Interviewer: The target is Dps, the bacterial DNA protection protein from starved cells, and the binder is a nanobody. Target sequence: MKLRKTRHPLDKQSREKSVALLNDFLVLAIDLRLQVKQAHWNVRGPNFISLHELFDRLAGELEETIDELAERVTALGGRALGTANRIASKTDLDDLPKKATGGAELVALIADRYASVAECAGLAIERAQKVDDEVTADLFIKTAHGLDRALWFLEATLEVAPEPCGCEESCSVPSPESDGVAADMKSGA
The parent at the outset is this design. Starting nanobody: DVQLQESGGGSVQAGGSLTLSCTASGLISDEVVDGWYRQAPGKERELIATILPGDIPFYKDSVQGRFIITRDNTGDNTKSTVTLQMNRLKPEDTAVYYCNTHDLRYRTSTWGQGTRVTVSS

This is the structural model for those sequences.
Amino acid sequence: MKLRKTRHPLDKQSREKSVALLNDFLVLAIDLRLQVKQAHWNVRGPNFISLHELFDRLAGELEETIDELAERVTALGGRALGTANRIASKTDLDDLPKKATGGAELVALIADRYASVAECAGLAIERAQKVDDEVTADLFIKTAHGLDRALWFLEATLEVAPEPCGCEESCSVPSPESDGVAADMKSGA
Amino acid sequence: DVQLQESGGGSVQAGGSLTLSCTASGLISDEVVDGWYRQAPGKERELIATILPGDIPFYKDSVQGRFIITRDNTGDNTKSTVTLQMNRLKPEDTAVYYCNTHDLRYRTSTWGQGTRVTVSS
């Protein structure tokens, strides 16, 4: 991709690589936001109001992240690429099942996608560092923190406690686990 | 260090109400997930209500519409009270109830000592 002329201190090769990295990640971030909004629109059942609000908040946080990443692209002299045709042709995220409307099911599906995007953010940090673009690496670190926190919120709605701390044996509590079984997702069709 | 004080347990007739309180004190951030759990005799402990940062509540199906979790963080972040209002209680709600405070910023998880709730027919 041909870069615009800029006074930015990074050399042109580093800026080209960072722009490509940012635009590739932008695909996943935009797709994730769209999937979170679809969950927000369609969620039904117990905890509807809370899930409706949580998904809307998460989508808003993703919108802010998307804007920061896209503006870093243009600050480096690139063009931010975020159209529907590009997202559809390049995303690695599985689409949401058309019939998914149950709260626990949607939380599990969205949490899986957050985990995938968080893994990609970790790789993006390393790749930005390899091209000596520490400012872009810092932006991906900030992004990764936000994704990790969102994943914690989603998983907290599914947690099952192992033992109480009020008894002495309860003070050795292991990590919480989700029991969010999505029966339609497990049918194997 | 975070310290929890639970209160409000006891005995009540079916159809009655009880309010459980859990006051956390010590080093507490604004990124806290609080929960109420219960363990009935012979059963595993279960999460029944949780409250996320921003005071977004979540409930297990068996208590939805009867129990209300709230959190009061008025002032600064040195004291927090989480309340579980339990309405239209049933004998099946008989259990030991525990509060848990999980602080995401400080990476701490603290449990209360448990308070017994008994619901008679």
Where do the two meet?

Designer: Mostly on two helical stretches of the target, Ser50 to Glu61 and His145 to Val160, with Pro46, Asn47 and Ala161 in nearby loops. The binder's CDR2 does most of the work. Its Phe58 touches target Asn47, Ser50, Leu51, Leu54 and Thr157, while CDR1 and CDR3 reach target Arg149, Trp152 and Phe153. Numbering simply runs along each chain. Every structure and every effect on binding discussed here comes from a prediction model, not from a laboratory test.

Interviewer: Does Pro57→Leu, in CDR2, improve complementarity at the interface with the target?

Designer: No, predicted binding worsens by a large margin, so the parent stays. Pro57 makes a backbone hydrogen bond to target Ser50. With leucine, the model finds no placement it trusts. The contacts don't say why, since leucine also has a backbone that could make this bond.

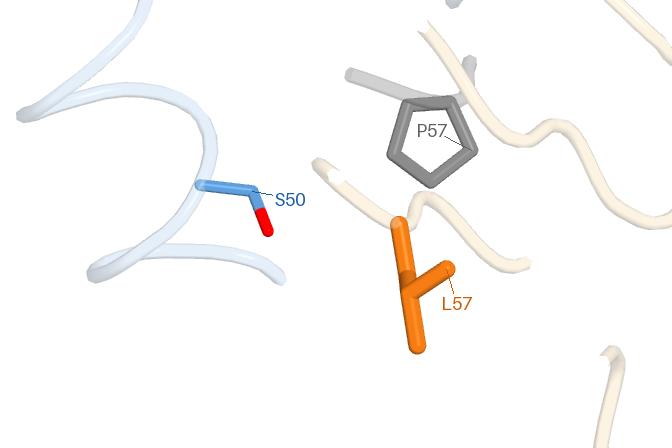
Pro57→Leu in the binder, with target Ser50; old side chain gray, new one orange, target residues blue. The close-ups each come from a single predicted structure, whose polar contacts are dashed; the text follows the consensus of the predictions, so the two can differ.

Interviewer: I'm planning to introduce Ile56→Lys/Pro57→Leu/Tyr59→Phe, all in CDR2. What happens to binding?

Designer: It decreases sharply, by prediction, and the parent is kept. Ile56 sits against target Ser50, Glu53 and Leu54, and Tyr59 offers a backbone hydrogen bond to target Asn47. No reliable pose survives the three swaps. Leu57 alone gives the same result, so the parts played by Lys56 and Phe59 stay unknown.

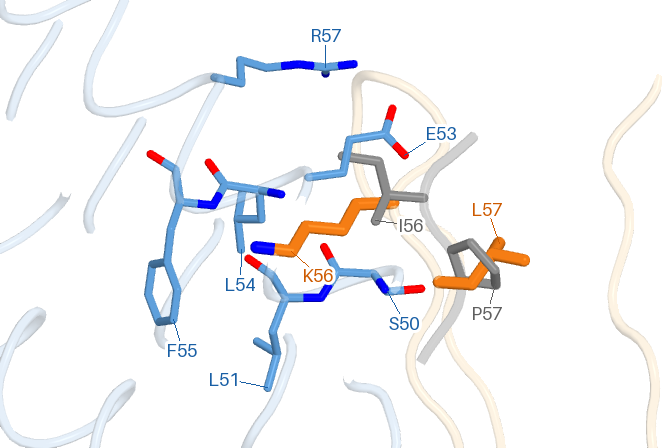
Ile56→Lys and Pro57→Leu laid onto the earlier design's pose, near target Ser50, Glu53 and Leu54.

Interviewer: Should Gly54→Trp, at the tip of CDR2, go into the affinity-maturation round?

Designer: Yes; the model expects a large boost to binding, and Trp54 joins the parent. Glycine has no side chain and only grazes target Arg57. Tryptophan lies against target Leu54, Arg57, Glu61 and Phe153. The pose shifts too: binder Val33 gains Phe153 and Lys60 gains Val160, while Pro53 gives up a backbone hydrogen bond to Arg57. Probably the large aromatic surface more than repays that loss.

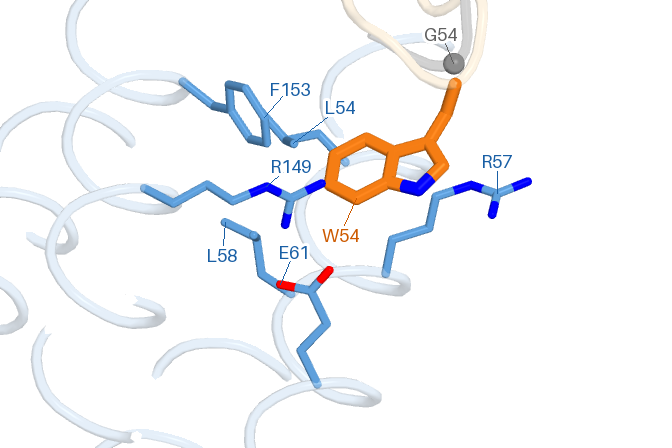
Gly54→Trp in the binder, with target Leu54, Arg57, Glu61 and Phe153.

Interviewer: Does Leu52→Val/Ile56→Val compromise binding relative to the parent?

Designer: Yes, it compromises predicted binding badly, and the parent is unchanged. Leu52 touches target Leu54 and Phe153; Val52 holds neither steadily. Val56 keeps Ser50 and Glu53 but loses Leu54. Both swaps shorten a nonpolar side chain, which likely leaves target Leu54 less well covered. The pair can't show which matters more.

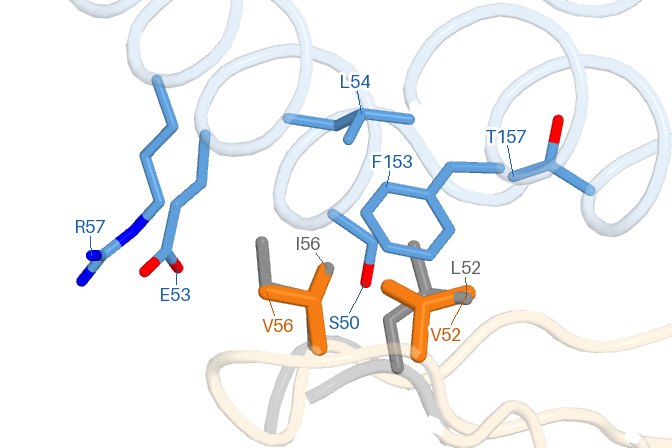
Leu52→Val and Ile56→Val in the binder, around target Ser50, Glu53, Leu54 and Phe153.

Interviewer: Does Thr50→Asp/Pro53→Asn, again in CDR2, improve complementarity?

Designer: No, binding is predicted to be far worse, and the parent stands. Thr50 lies close to target Ala156 and Val160, and Pro53 rests on target Phe153. The variant has no dependable pose. A charged Asp50 beside nonpolar residues is a plausible culprit, but Asn53 changes at the same time.

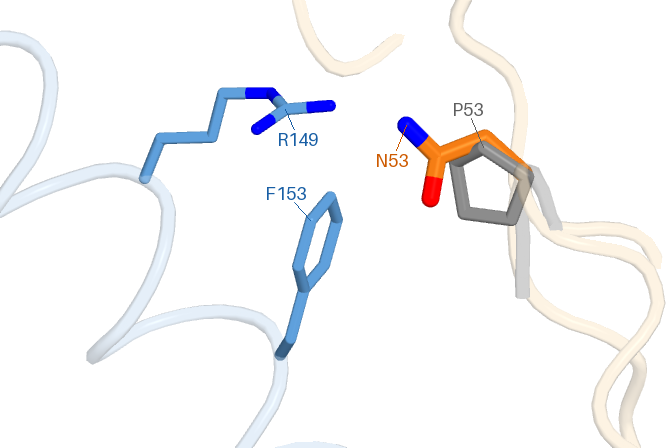
Pro53→Asn laid onto the earlier design's pose, with target Arg149 and Phe153.

Interviewer: I'm planning to introduce Val33→Phe/Phe58→Tyr, one swap in CDR1 and one in CDR2. What happens to binding?

Designer: Binding decreases in the prediction, and the parent remains. Phe33 keeps target Trp152 but exchanges Phe153 for Ala156. Tyr58 keeps Asn47, Leu51 and Thr157 but loses Ser50 and Leu54. Leu52 also loses its contact with Phe153. This candidate can't separate the two swaps.

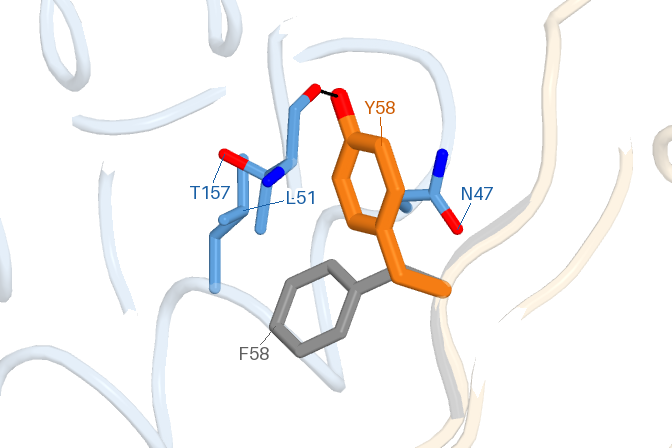
Phe58→Tyr with the old binder laid onto the new pose, beside target Asn47, Leu51 and Thr157.

Interviewer: Should Phe58→Tyr go into the round by itself?

Designer: No; it seems to undermine predicted binding even alone, so Phe58 stays in the parent. The same contacts with target Ser50 and Leu54 disappear. Lys60 gains a salt bridge with target Glu159, yet that doesn't rescue the candidate. Tyrosine adds a polar hydroxyl to phenylalanine's ring, and this spot may not accommodate it well.

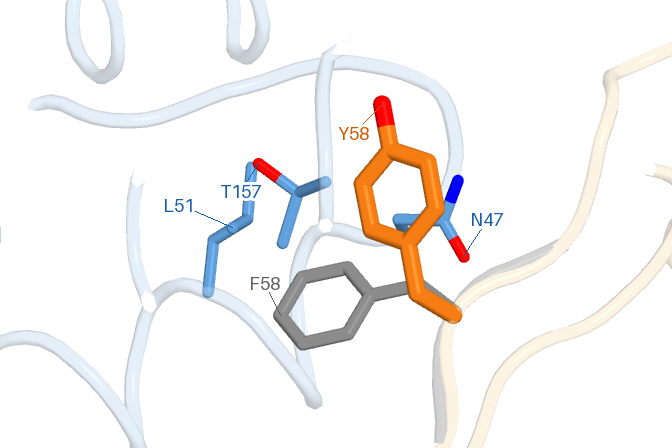
Phe58→Tyr alone, the old binder laid onto the new pose, with target Asn47, Leu51 and Thr157.

Interviewer: Does Tyr59→Ile, at the end of CDR2, compromise binding relative to the parent?

Designer: No, it roughly matches the parent in the prediction, and it isn't carried forward. The contact with target Asn47 comes from the binder's backbone and persists with isoleucine. That probably explains why the side chain matters little here. Lys60 loses its contact with target Val160, without a clear cost.

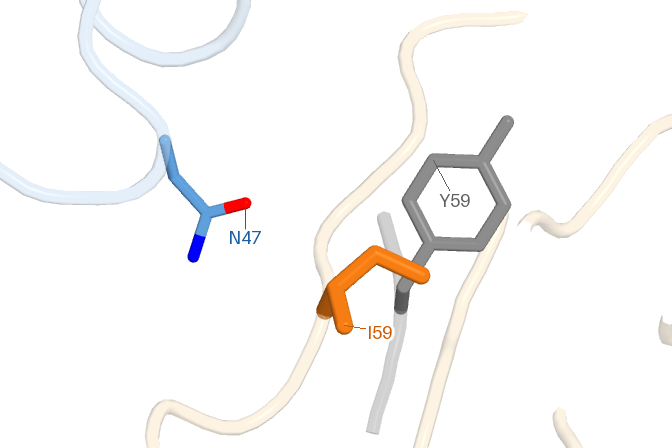
Tyr59→Ile in the binder, with target Asn47.

Interviewer: Does Phe58→Gln improve complementarity?

Designer: No, predicted binding worsens greatly, and the parent keeps Phe58. That side chain touches five target residues, Leu51 and Leu54 among them. With glutamine, the model has no trustworthy pose. A polar amide is likely a poor replacement for a nonpolar ring here.

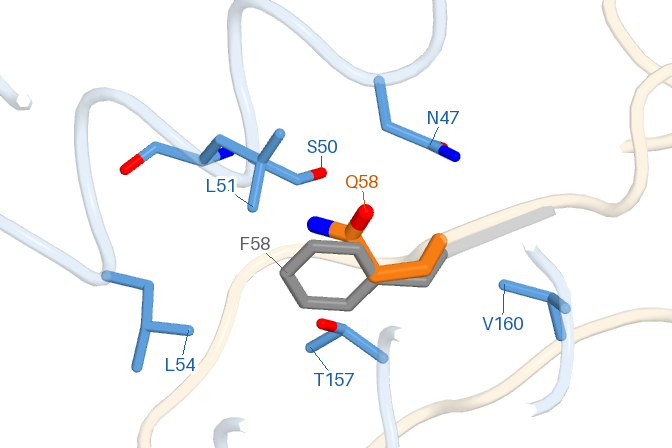
Phe58→Gln laid onto the earlier design's pose, among target Asn47, Ser50, Leu51, Leu54 and Thr157.

Interviewer: I'm planning to introduce Leu52→Val/Pro57→Arg. What happens to binding?

Designer: It decreases, the model predicts, and the parent holds. Arg57 keeps the backbone hydrogen bond to target Ser50, but Val52 loses steady contact with target Leu54 and Phe153. Leu47 and Lys60 also drop target Val160. The shorter Val52 may contribute, though the pair doesn't isolate it.

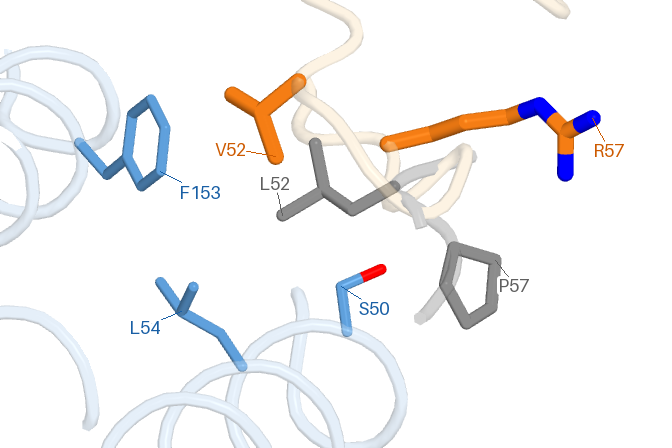
Leu52→Val and Pro57→Arg in the binder, with target Ser50, Leu54 and Phe153.

Interviewer: Should Phe58→Glu go into the round?

Designer: No; it seems to undermine binding severely, again by prediction, and the parent is retained. As with glutamine, there is no confident placement. Glutamate brings a negative charge to a spot where the nonpolar phenylalanine is favored, which is probably costly.

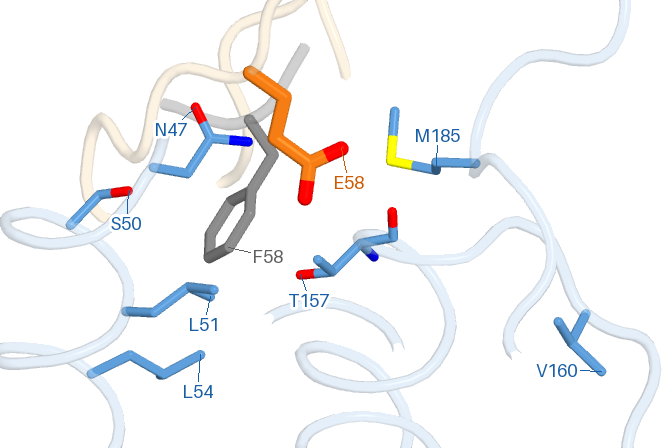
Phe58→Glu in the binder, near target Asn47, Ser50, Leu51, Leu54 and Thr157.

Interviewer: Does Thr50→Met, at the start of CDR2, compromise binding relative to the parent?

Designer: No, it's a predicted improvement, and Met50 enters the parent. Thr50 only brushes target Ala156 and Val160, whereas Met50 sits firmly on Ala156 and Thr157. Lys60's side chain also gains a hydrogen bond to the backbone of target Glu159. Leu52 loses Phe153 and Trp54 loses Glu61, so the gain likely rests on methionine's longer nonpolar reach.

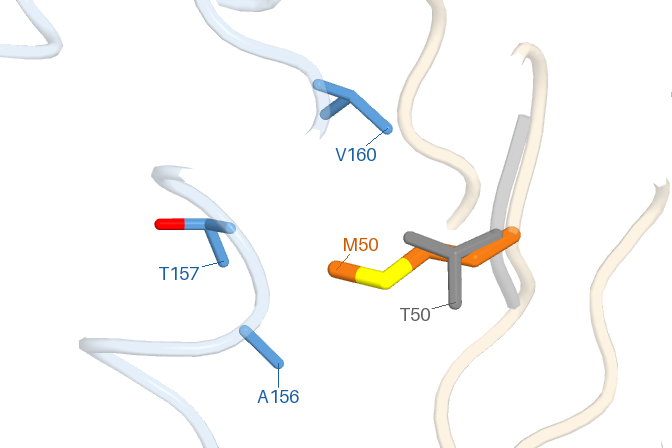
Thr50→Met in the binder, with target Ala156, Thr157 and Val160.

Interviewer: Does Leu52→Phe/Phe58→Glu/Leu104→Lys, two swaps in CDR2 and one in CDR3, improve complementarity?

Designer: No, binding is predicted to be far worse, and the parent stays. Leu104 touches target Trp152 and Phe153, and Leu52 touches target Leu54. No reliable pose remains. Glu58 alone already has that effect on the earlier parent, so Phe52 and Lys104 can't be judged.

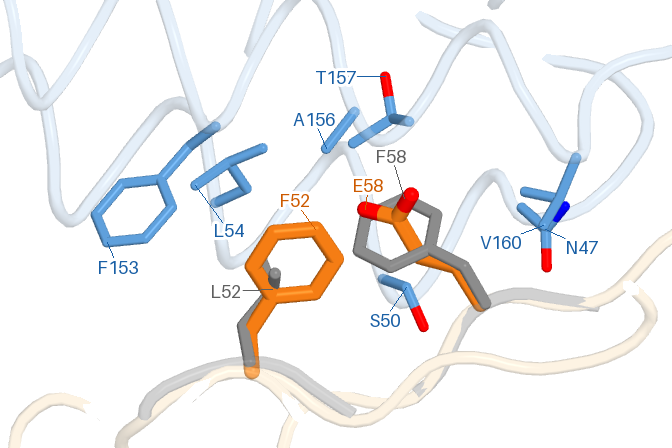
Leu52→Phe and Phe58→Glu laid onto the earlier design's pose, with target Ser50, Leu54, Phe153 and Thr157.

Interviewer: I'm planning to introduce Val33→Ala/Tyr59→Glu. What happens to binding?

Designer: Predicted binding decreases, and the parent is unchanged. Ala33 keeps target Trp152 but loses Phe153, consistent with its smaller side chain. Glu59 keeps the backbone hydrogen bond to Asn47, while Lys60 loses its bond to the backbone of Glu159. The blame can't be divided.

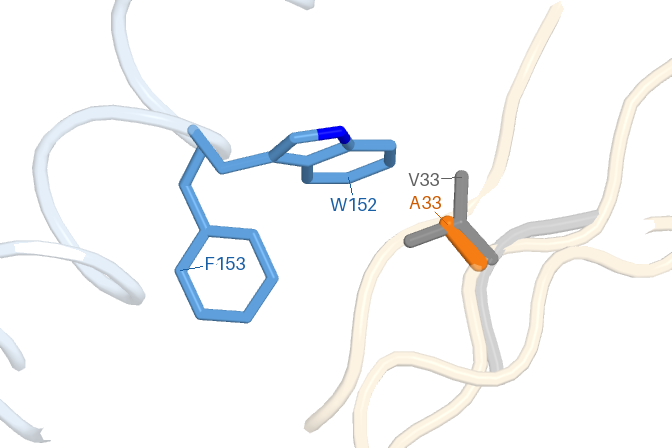
Val33→Ala in the binder, with target Trp152 and Phe153.

Interviewer: Should Val33→Ile/Ser109→Pro, in CDR1 and CDR3, go into the round?

Designer: Yes; the pair seems to boost predicted binding, and both swaps join the parent. Ile33 still covers target Trp152 and Phe153, and position 109 has no steady target contact before or after. Leu52 regains Phe153 and Trp54 regains Glu61, though Leu104 loses Phe153. Isoleucine's extra bulk may help, but Pro109 could contribute indirectly.

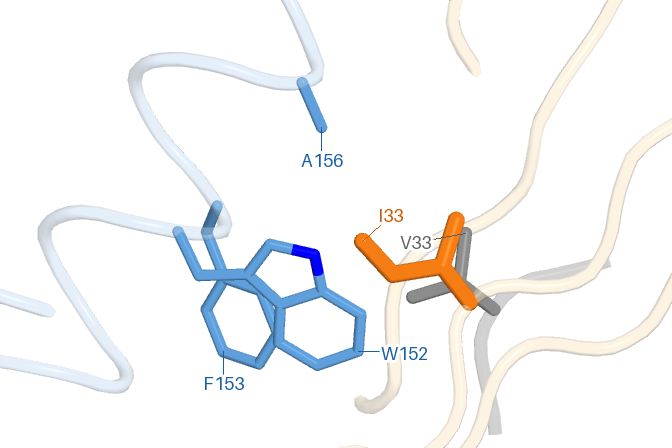
Val33→Ile in the binder, with target Trp152, Phe153 and Ala156.

Interviewer: Does Pro53→Asp/Ile56→Phe/His102→Asp compromise binding relative to the parent?

Designer: Yes, severely in the prediction, so the parent stands. Pro53 rests on target Phe153, Ile56 on Ser50, Glu53 and Leu54, and CDR3's His102 on Trp152. The candidate has no confident pose. Two new negative charges near aromatic residues may hurt, but the three swaps aren't separated.

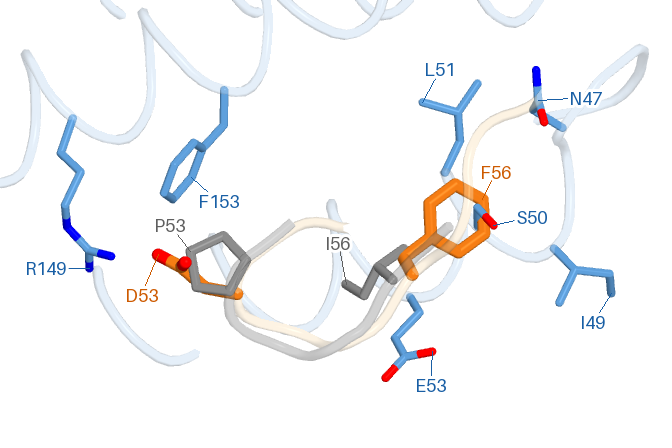
Pro53→Asp and Ile56→Phe laid onto the earlier design's pose, with target Ser50, Glu53, Leu54 and Phe153.

Interviewer: Does Phe58→Leu/Leu104→Ile improve complementarity?

Designer: No, predicted binding is about unchanged, and the parent keeps both original residues. Leu58 holds target Asn47, Leu51 and Thr157 and adds Val160, but loses Ser50 and Leu54. Ile104 keeps Trp152 and drops Arg149. Both positions stay nonpolar, which may be why the pair is tolerated.

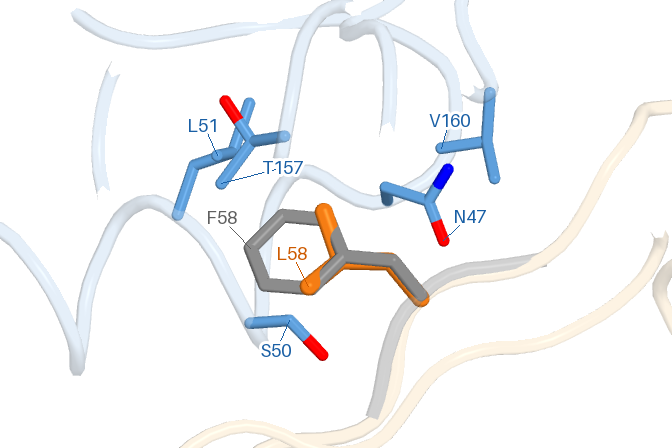
Phe58→Leu with the old binder laid onto the new pose, near target Asn47, Leu51, Thr157 and Val160.

Interviewer: I'm planning to introduce Met50→Thr/Phe58→Ile/Thr108→Arg, which restores the original Thr50. What happens to binding?

Designer: Binding increases in the prediction, and all three swaps enter the parent. Thr50 now touches target Val160 instead of Ala156 and Thr157. Ile58 keeps Asn47 and Thr157 and gains Val160, while Arg108 in CDR3 only grazes Glu159. Elsewhere, Ile33 gains Ala156, His102 gains a hydrogen bond to Trp152, and Tyr106 reaches Trp152 too. The improvement belongs to the trio; no single swap can claim it.

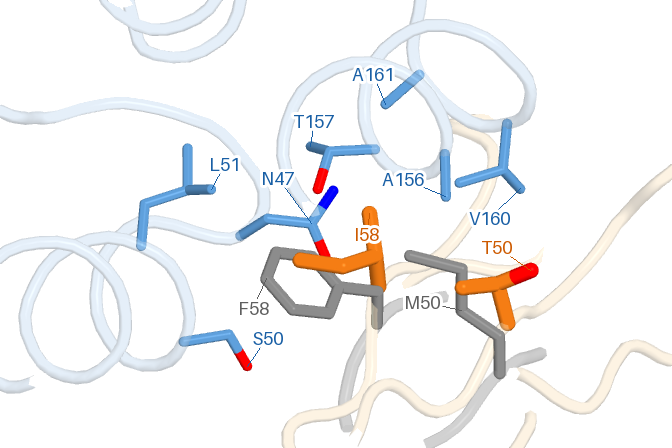
Phe58→Ile and Met50→Thr in the binder, with target Asn47, Ala156, Thr157 and Val160.

Interviewer: Which design stands at the end?

Designer: This last candidate is the overall best, predicted to be far better than the start. It differs by Val33→Ile, Gly54→Trp, Phe58→Ile, Thr108→Arg and Ser109→Pro. Final nanobody: DVQLQESGGGSVQAGGSLTLSCTASGLISDEVIDGWYRQAPGKERELIATILPWDIPIYKDSVQGRFIITRDNTGDNTKSTVTLQMNRLKPEDTAVYYCNTHDLRYRRPTWGQGTRVTVSS

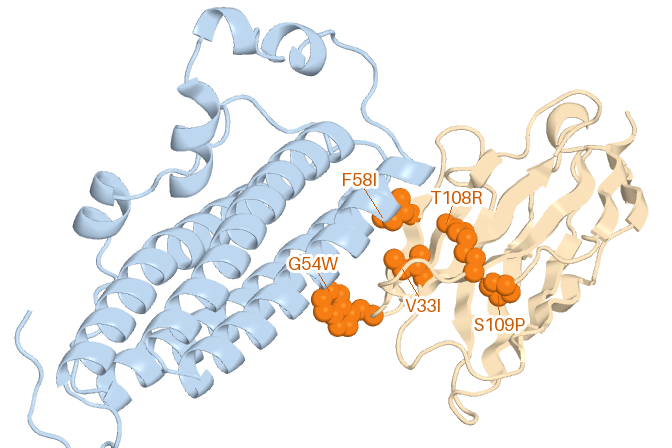
The whole final complex, target pale blue and binder pale orange, with side chains that differ from the start as orange spheres.

Interviewer: So what does this target want from a binder?

Designer: The predictions favor a mostly nonpolar CDR2 surface. Trp54 is the clearest gain, spanning target Leu54, Arg57, Glu61 and Phe153. Position 58 wants a nonpolar side chain: phenylalanine works, and leucine and isoleucine do within combinations, whereas tyrosine is worse and glutamine or glutamate far worse.

Leu52 and Ile56 look worth keeping, because every candidate that changes them falls behind, though always alongside another swap. Pro53 carries the same caution. Pro57 is best left alone: leucine fails by itself, and arginine appears only in a weaker pair. At 59 the backbone bond to target Asn47 matters more than the side chain, since isoleucine is tolerated.

Position 50 depends on its surroundings. Methionine helps one parent, yet threonine returns in the better final trio; aspartate appears only in a failed pair. At 33, isoleucine looks favorable, with Pro109 sharing the credit. In CDR3, His102, Leu104 and Tyr106 meet target Trp152, and a nonpolar 104 seems sensible. Above all, the predictions advise against putting polar or charged groups at 58, and suggest caution with new charges elsewhere in the nonpolar contact surface.